# A minibinder against a CADD family protein

The target was a bacterial CADD family putative folate metabolism protein, with the sequence: MDWKTIDAAIEDLSLLKHPFYQAWTAGQLTKEDLRVYAQEYYHMERNFPRLVSRVHSNCLDAETRRLLVENLVDEELGADNHRELWLRFAEGLGLSREEVVSSEPSPKTRASFESLMSLCSGDVVDGLAALYAYESQLPRVSESKIQGLKNFYGMTDAKALGFFTVHKTADVWHSQVERKAIEAAGGDAARVKAAAQTACEALRGFLDGVDRDTRLKREPMVCAAS

The starting design was a minibinder of 93 residues: MRATIMQLEAILDILDEHSDDPDEYRHMLQTYLFPKARRILENMLASGYDPEASRGFIRILDGADPARMTPDEQEAFLRRLARDAIADIRRNE

Co-folded model of the target and the binder:
Amino acid sequence: MDWKTIDAAIEDLSLLKHPFYQAWTAGQLTKEDLRVYAQEYYHMERNFPRLVSRVHSNCLDAETRRLLVENLVDEELGADNHRELWLRFAEGLGLSREEVVSSEPSPKTRASFESLMSLCSGDVVDGLAALYAYESQLPRVSESKIQGLKNFYGMTDAKALGFFTVHKTADVWHSQVERKAIEAAGGDAARVKAAAQTACEALRGFLDGVDRDTRLKREPMVCAAS
Amino acid sequence: MRATIMQLEAILDILDEHSDDPDEYRHMLQTYLFPKARRILENMLASGYDPEASRGFIRILDGADPARMTPDEQEAFLRRLARDAIADIRRNE
């Protein structure tokens, strides 16, 4: 499998190159921007295990399918499951859990998740590639988010940062296991690349929606120093 | 046992492709890879694979104290453990 070419394609569409995450890294978001983001991403996070379950459902090989069960365990089980960790982050921003849980996802957030689910509902290779494109980026994205939160927003509490701390390491494992699953499924590199690019575009579309509802909504009061 | 071999190979790949940041690498080794190796070996034992060999690998892992090891020592230990377990499984297939 040509992982160099696939990873280069993911890097070309990297979430860290998106203006919203660049603004995060530069301290250019307001705290209210972060609150909007936390409410929108809750819907991506609470639904992410459904993507894994859908790929698991389509995977006929029992040995390969078991690898996805281990990933599901990380997402769903225990006192520190990933949905709970996200709610702790949101509380660190001053949101109540009720506000986050009852929020409605924007059309862009819905479209992003539905595009990912469409990939996961088809051929198992396309679904695995979508999971890989998502999770292979999260270690670096999580580190960047921690640094921004510490440097510009005063968030240093380990409880509030726990989601990002976990995703610095768990998704290194998840993405490597997904590589093995793709190889076992006999994935074609061109197919894997195309599905990964589609997943990256869906994730960037999510950030387009958040950016529209935060930074871009503040026009025309943009600083003249541009 | 294919899943077990795939997971042990994932450990080797992570060791080969790790971050250049020494603090990130130490964190990955101590808090994630050592516990994951333990879980892989426990699942191997629970599956009924050669229980004596499985318990032997678990004893080797449990004899290590990652907190007292350098990252280079931790990496070498995990690499050897993974390679030895893969080789054992392949000899018995």

Every structure and every change in binding described here was computed, not measured.

The binder laid its first two helices against a largely helical face of the target. Its Gln7, Ala10, Ile11, Ile14 and Lys36 gathered around the target's Trp173, while Met28 and Tyr32, on helix 2, rested on the target's Thr169. Salt bridges bordered this patch, including those from binder Arg2, Asp13, Glu17 and Arg39 to target Asp61, Lys180, Arg179 and Glu70, respectively. Each mutant was made from, and compared with, the best design so far, called the reference.

## E17D

The E17D mutant ranked about level with the starting design, which remained the reference. On helix 1, Glu17 had formed a hydrogen bond to the target's Gln176 and a salt bridge to its Arg179. Aspartate, one methylene shorter, held neither steadily, suggesting that these polar links contributed little on balance.

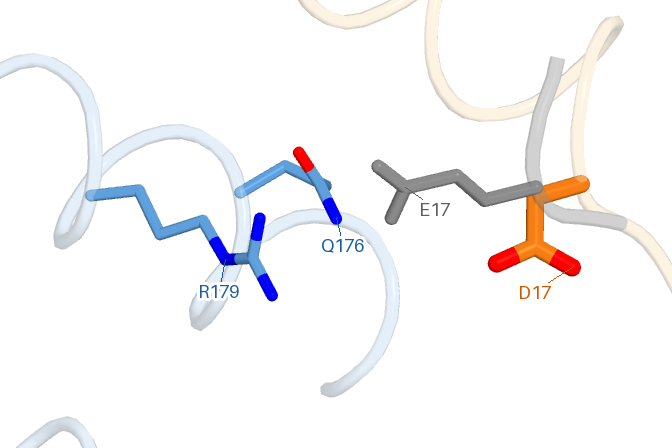
E17D beside target Gln176 and Arg179, with the old side chain in gray, the new one in orange and target residues in blue. Throughout, dashed lines are the polar contacts of just the one model drawn; the text counts only contacts that most of the models share.

## K36R

K36R was expected to enhance affinity and was carried forward. Lys36, on helix 2, had simply leaned on the target's Trp173. Arginine kept that contact and added salt bridges to the target's Glu70 and Asp74, probably because its broad guanidinium group can engage two carboxylates at once. Binder Arg39 also gained a bridge to Asp74, and binder Ala10 met the target's Gln176.

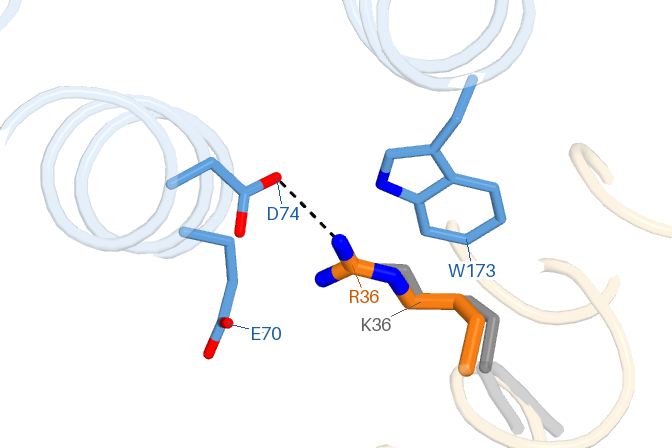
K36R with target Glu70, Asp74 and Trp173.

## I11S

The I11S mutant was predicted to bind far more weakly and was set aside. Ile11, on helix 1, had packed against the target's Trp173. With serine, the binder could not be placed reliably, so its contacts were unknown. A small polar side chain was presumably a poor substitute for branched hydrocarbon beside the indole ring.

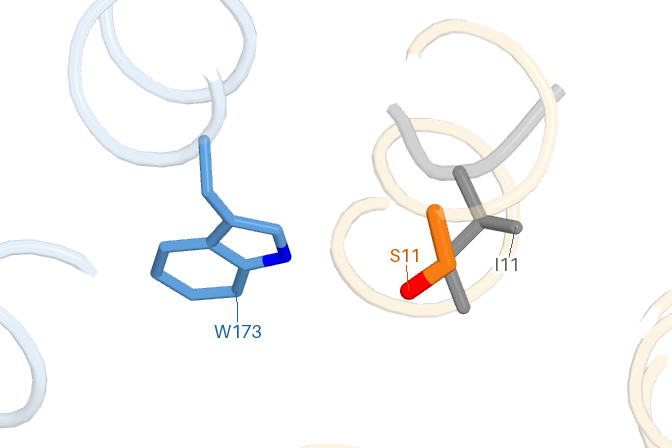
I11S next to target Trp173.

## R39K

R39K ranked higher and gave the new reference. Arg39, on helix 2, had bridged to the target's Glu70 and Asp74, whereas lysine found no lasting partner. The contacts did not explain the gain, though binder Arg36 already engaged both carboxylates and may have made these bridges dispensable.

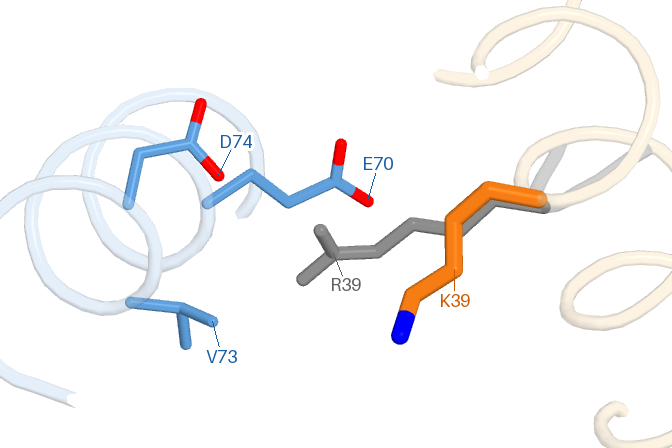
R39K with target Glu70, Val73 and Asp74.

## A10Y

The A10Y mutant was expected to be a much weaker binder, and alanine was retained. Ala10, on helix 1, had sat against the target's Trp173 and Gln176. The mutant yielded no trustworthy model of the complex, but the likely difficulty was steric: a space that suits a methyl group seldom accepts a phenol ring.

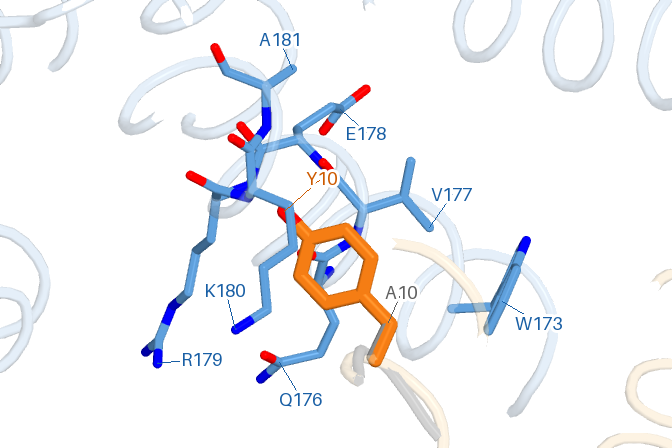
A10Y laid onto the reference's pose, with target residues including Trp173, Gln176, Val177 and Lys180.

## R36A

R36A was expected to reduce affinity sharply and was not kept. Alanine still touched the target's Trp173, but the bridges to its Glu70 and Asp74 disappeared, as did the hydrogen bond from binder Glu17 to target Gln176. Lysine, arginine and alanine all contacted the tryptophan from this position, so arginine's advantage probably lay in pairing with the two acids.

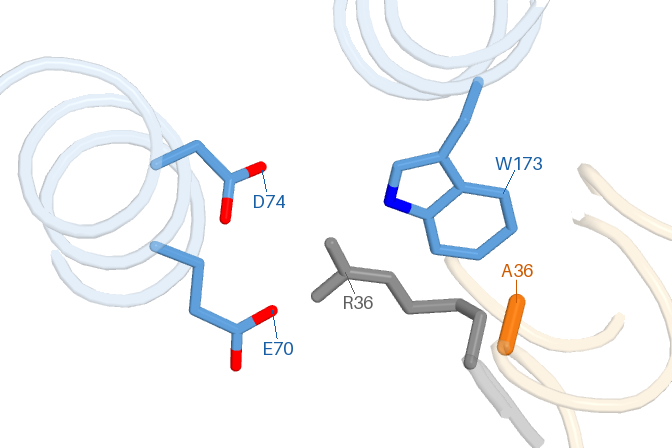
R36A with target Glu70, Asp74 and Trp173.

## M6L and I40T

The mutant combining M6L and I40T ranked far lower, leaving the reference unchanged. On helix 1, Met6 had spanned the target's Glu63, Leu67 and Lys180, of which the shorter, branched leucine reached only Lys180. On helix 2, Ile40 had pressed against the target's Trp173, which threonine only grazed. Both mutations thinned the packing, and their costs could not be separated.

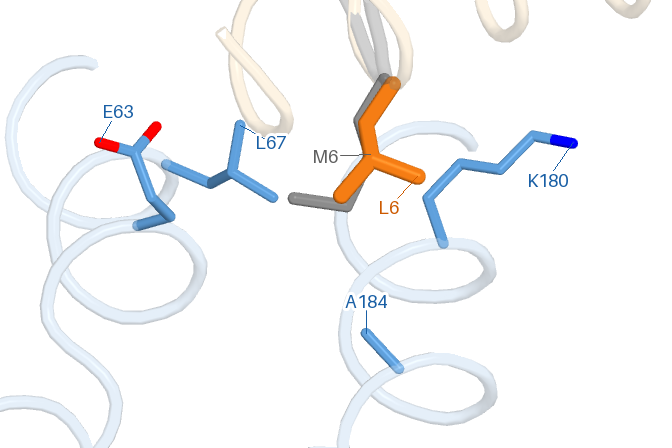
M6L with target Glu63, Leu67, Lys180 and Ala184.

## Q7R

With Q7R, the design was predicted to bind much more weakly, so glutamine stayed. Gln7, on helix 1, had lain against the target's Leu67 and Trp173. Arginine preserved both contacts, packed and paired with target Glu70, and formed a hydrogen bond to the backbone of target Arg66. These additions did not account for the loss. One possibility was that a bulky cation was costly to accommodate where binder Arg36 already claimed Glu70.

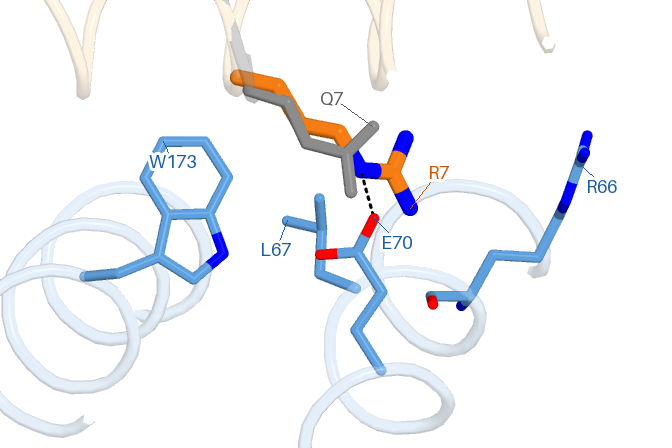
Q7R among target Arg66, Leu67, Glu70 and Trp173.

## R2L and Y32W

Together, R2L and Y32W were expected to make a far weaker binder, and neither was adopted. At the start of helix 1, leucine kept the packing and backbone hydrogen bond to target Glu63 but lost arginine's salt bridge to target Asp61. On helix 2, tryptophan covered the target's Thr169, Ala170 and Trp173, just as tyrosine had. The missing bridge was the visible change, although a poor fit of the larger ring could also have contributed.

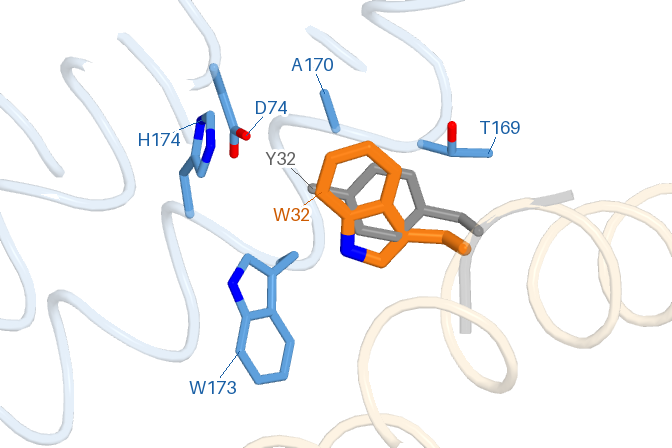
Y32W with target residues including Thr169, Ala170 and Trp173.

## I11A

The I11A mutant ranked lower and was dropped. Alanine scarcely reached the target's Trp173, and a new contact between binder Ala10 and target Val177 evidently did not compensate. The penalty was milder than with serine, consistent with a site that rewards nonpolar bulk and further penalizes a hydroxyl.

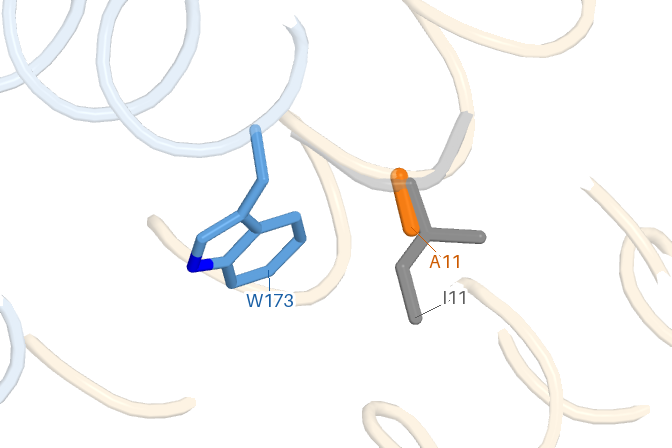
I11A next to target Trp173.

## H18Y

The H18Y mutant was predicted to bind more tightly and became the reference. His18, on helix 1, had made no persistent contact, whereas tyrosine settled on the target's Val172. The longer aromatic side chain plausibly extended the nonpolar patch around Trp173. A salt bridge also appeared between binder Glu24 and target Lys168.

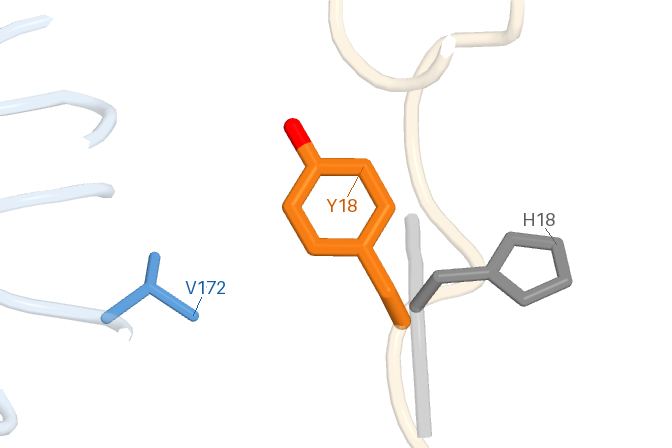
H18Y beside target Val172.

## M28E and S47D

The pair M28E and S47D was expected to enhance affinity greatly, and both were carried forward. Glu28 maintained methionine's packing on the target's Thr169 and added a salt bridge to its Lys168. Farther along helix 2, Asp47 paired with target Arg66, where serine had had no regular partner. Each new acid thus met a basic residue, though neither was tested alone.

The surroundings shifted too. Binder Tyr25 formed a hydrogen bond to the backbone of Lys168, while binder Leu29 and Ala3 reached Thr169 and Arg66, respectively. Binder Glu24 gave up its bridge to Lys168 but no longer lay near the like charge of target Glu143.

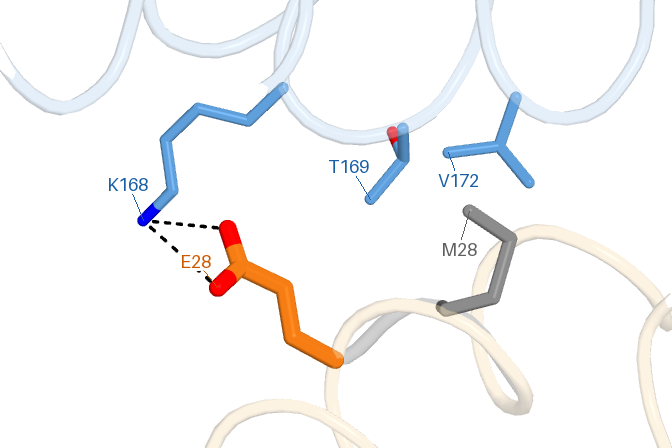
M28E with target Lys168, Thr169 and Val172.

## R2K and E28I

The mutant carrying R2K and E28I was predicted to bind far more weakly and was discarded. Lys2 still held the target's Glu63 but, despite its charge, made no bridge to Asp61. Ile28 stayed on the target's Thr169 but could not pair with Lys168. Binder Tyr18, Tyr25 and Leu29 lost their respective contacts with target Val172, Lys168 and Thr169, and binder Glu24 returned to Lys168, close to target Glu143. Either lost bridge, or this wider loosening, could have been responsible.

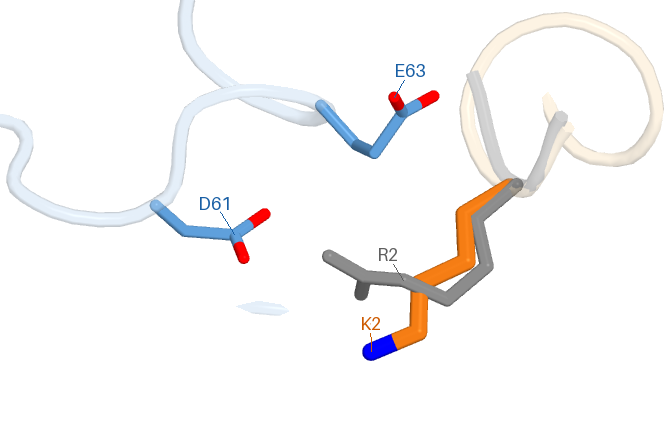
R2K beside target Asp61 and Glu63.

## Y32F

Y32F was expected to leave affinity about the same, and the reference kept tyrosine. Phenylalanine lay over the same target residues, Thr169, Ala170 and Trp173, implying that the packing came from the ring and that the hydroxyl added little.

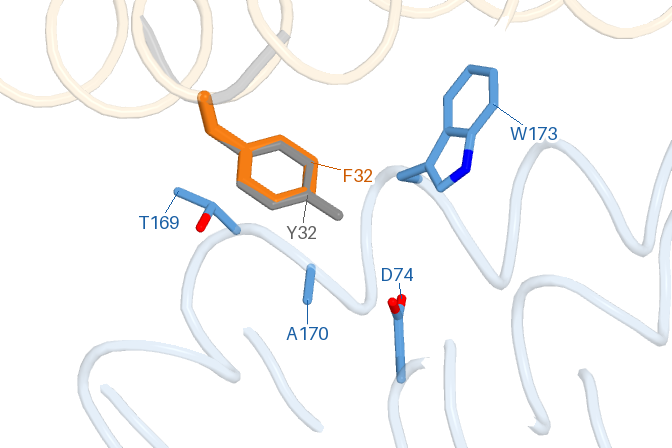
Y32F with target Asp74, Thr169, Ala170 and Trp173.

## M1Q

M1Q left the ranking essentially unchanged and was not adopted. In the loop at the binder's amino terminus, methionine and glutamine alike only brushed the target's Glu63. Binder Ala3 lost its contact with target Arg66, at no apparent cost.

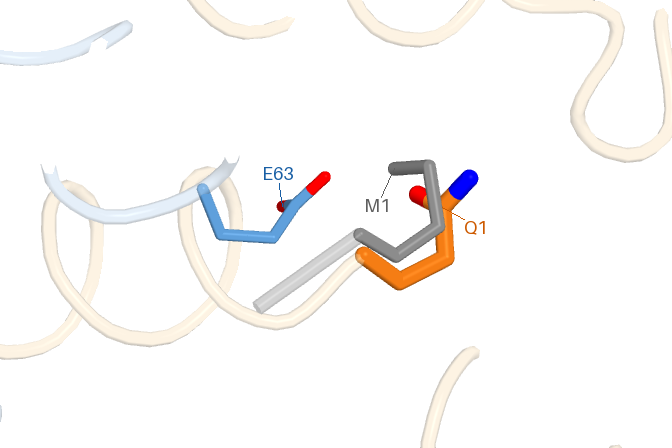
M1Q near target Glu63.

## The resulting design

The best design combined H18Y, M28E, K36R, R39K and S47D. It ranked far higher than the starting design, and its interface was predicted with confidence.

Its sequence was: MRATIMQLEAILDILDEYSDDPDEYRHELQTYLFPRARKILENMLADGYDPEASRGFIRILDGADPARMTPDEQEAFLRRLARDAIADIRRNE

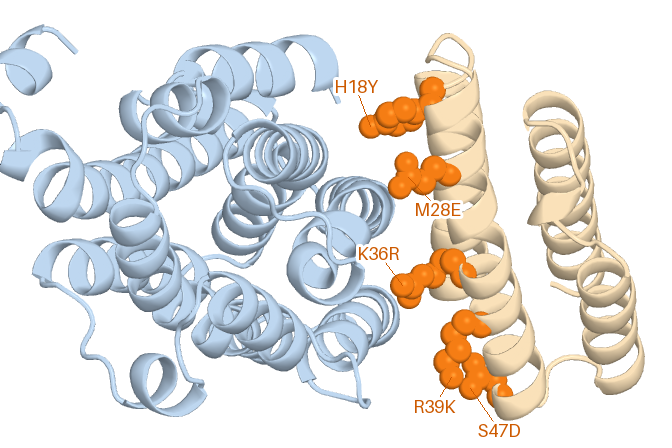
The whole final complex, with the target in pale blue, the binder in pale orange and side chains that differ from the start as orange spheres.

## What this target wants from a binder

The predictions favored a close, largely nonpolar fit around the target's Trp173. On the binder, this meant a small residue at position 10, a bulky aliphatic one at 11, and tyrosine or phenylalanine at 32, with Tyr18 extending the patch to target Val172. Binder Ile14, Met6 and Ile40 also packed in this region, although the first was never varied and the other two were changed only together.

Around that core, the predictions favored well-placed complementary charges. The clearest case was binder Arg36, facing target Glu70 and Asp74. Acids at binder positions 28 and 47, facing Lys168 and Arg66, and arginine at 2, facing Asp61, drew support only from double mutants.

The predictions disfavored a large ring at binder position 10, a small or polar residue at 11, arginine at 7 and truncation at 36. A salt bridge alone was no guarantee of tighter predicted binding: position 17 could spare its bridge, and position 39 did better with an unpaired lysine than with a bridging arginine.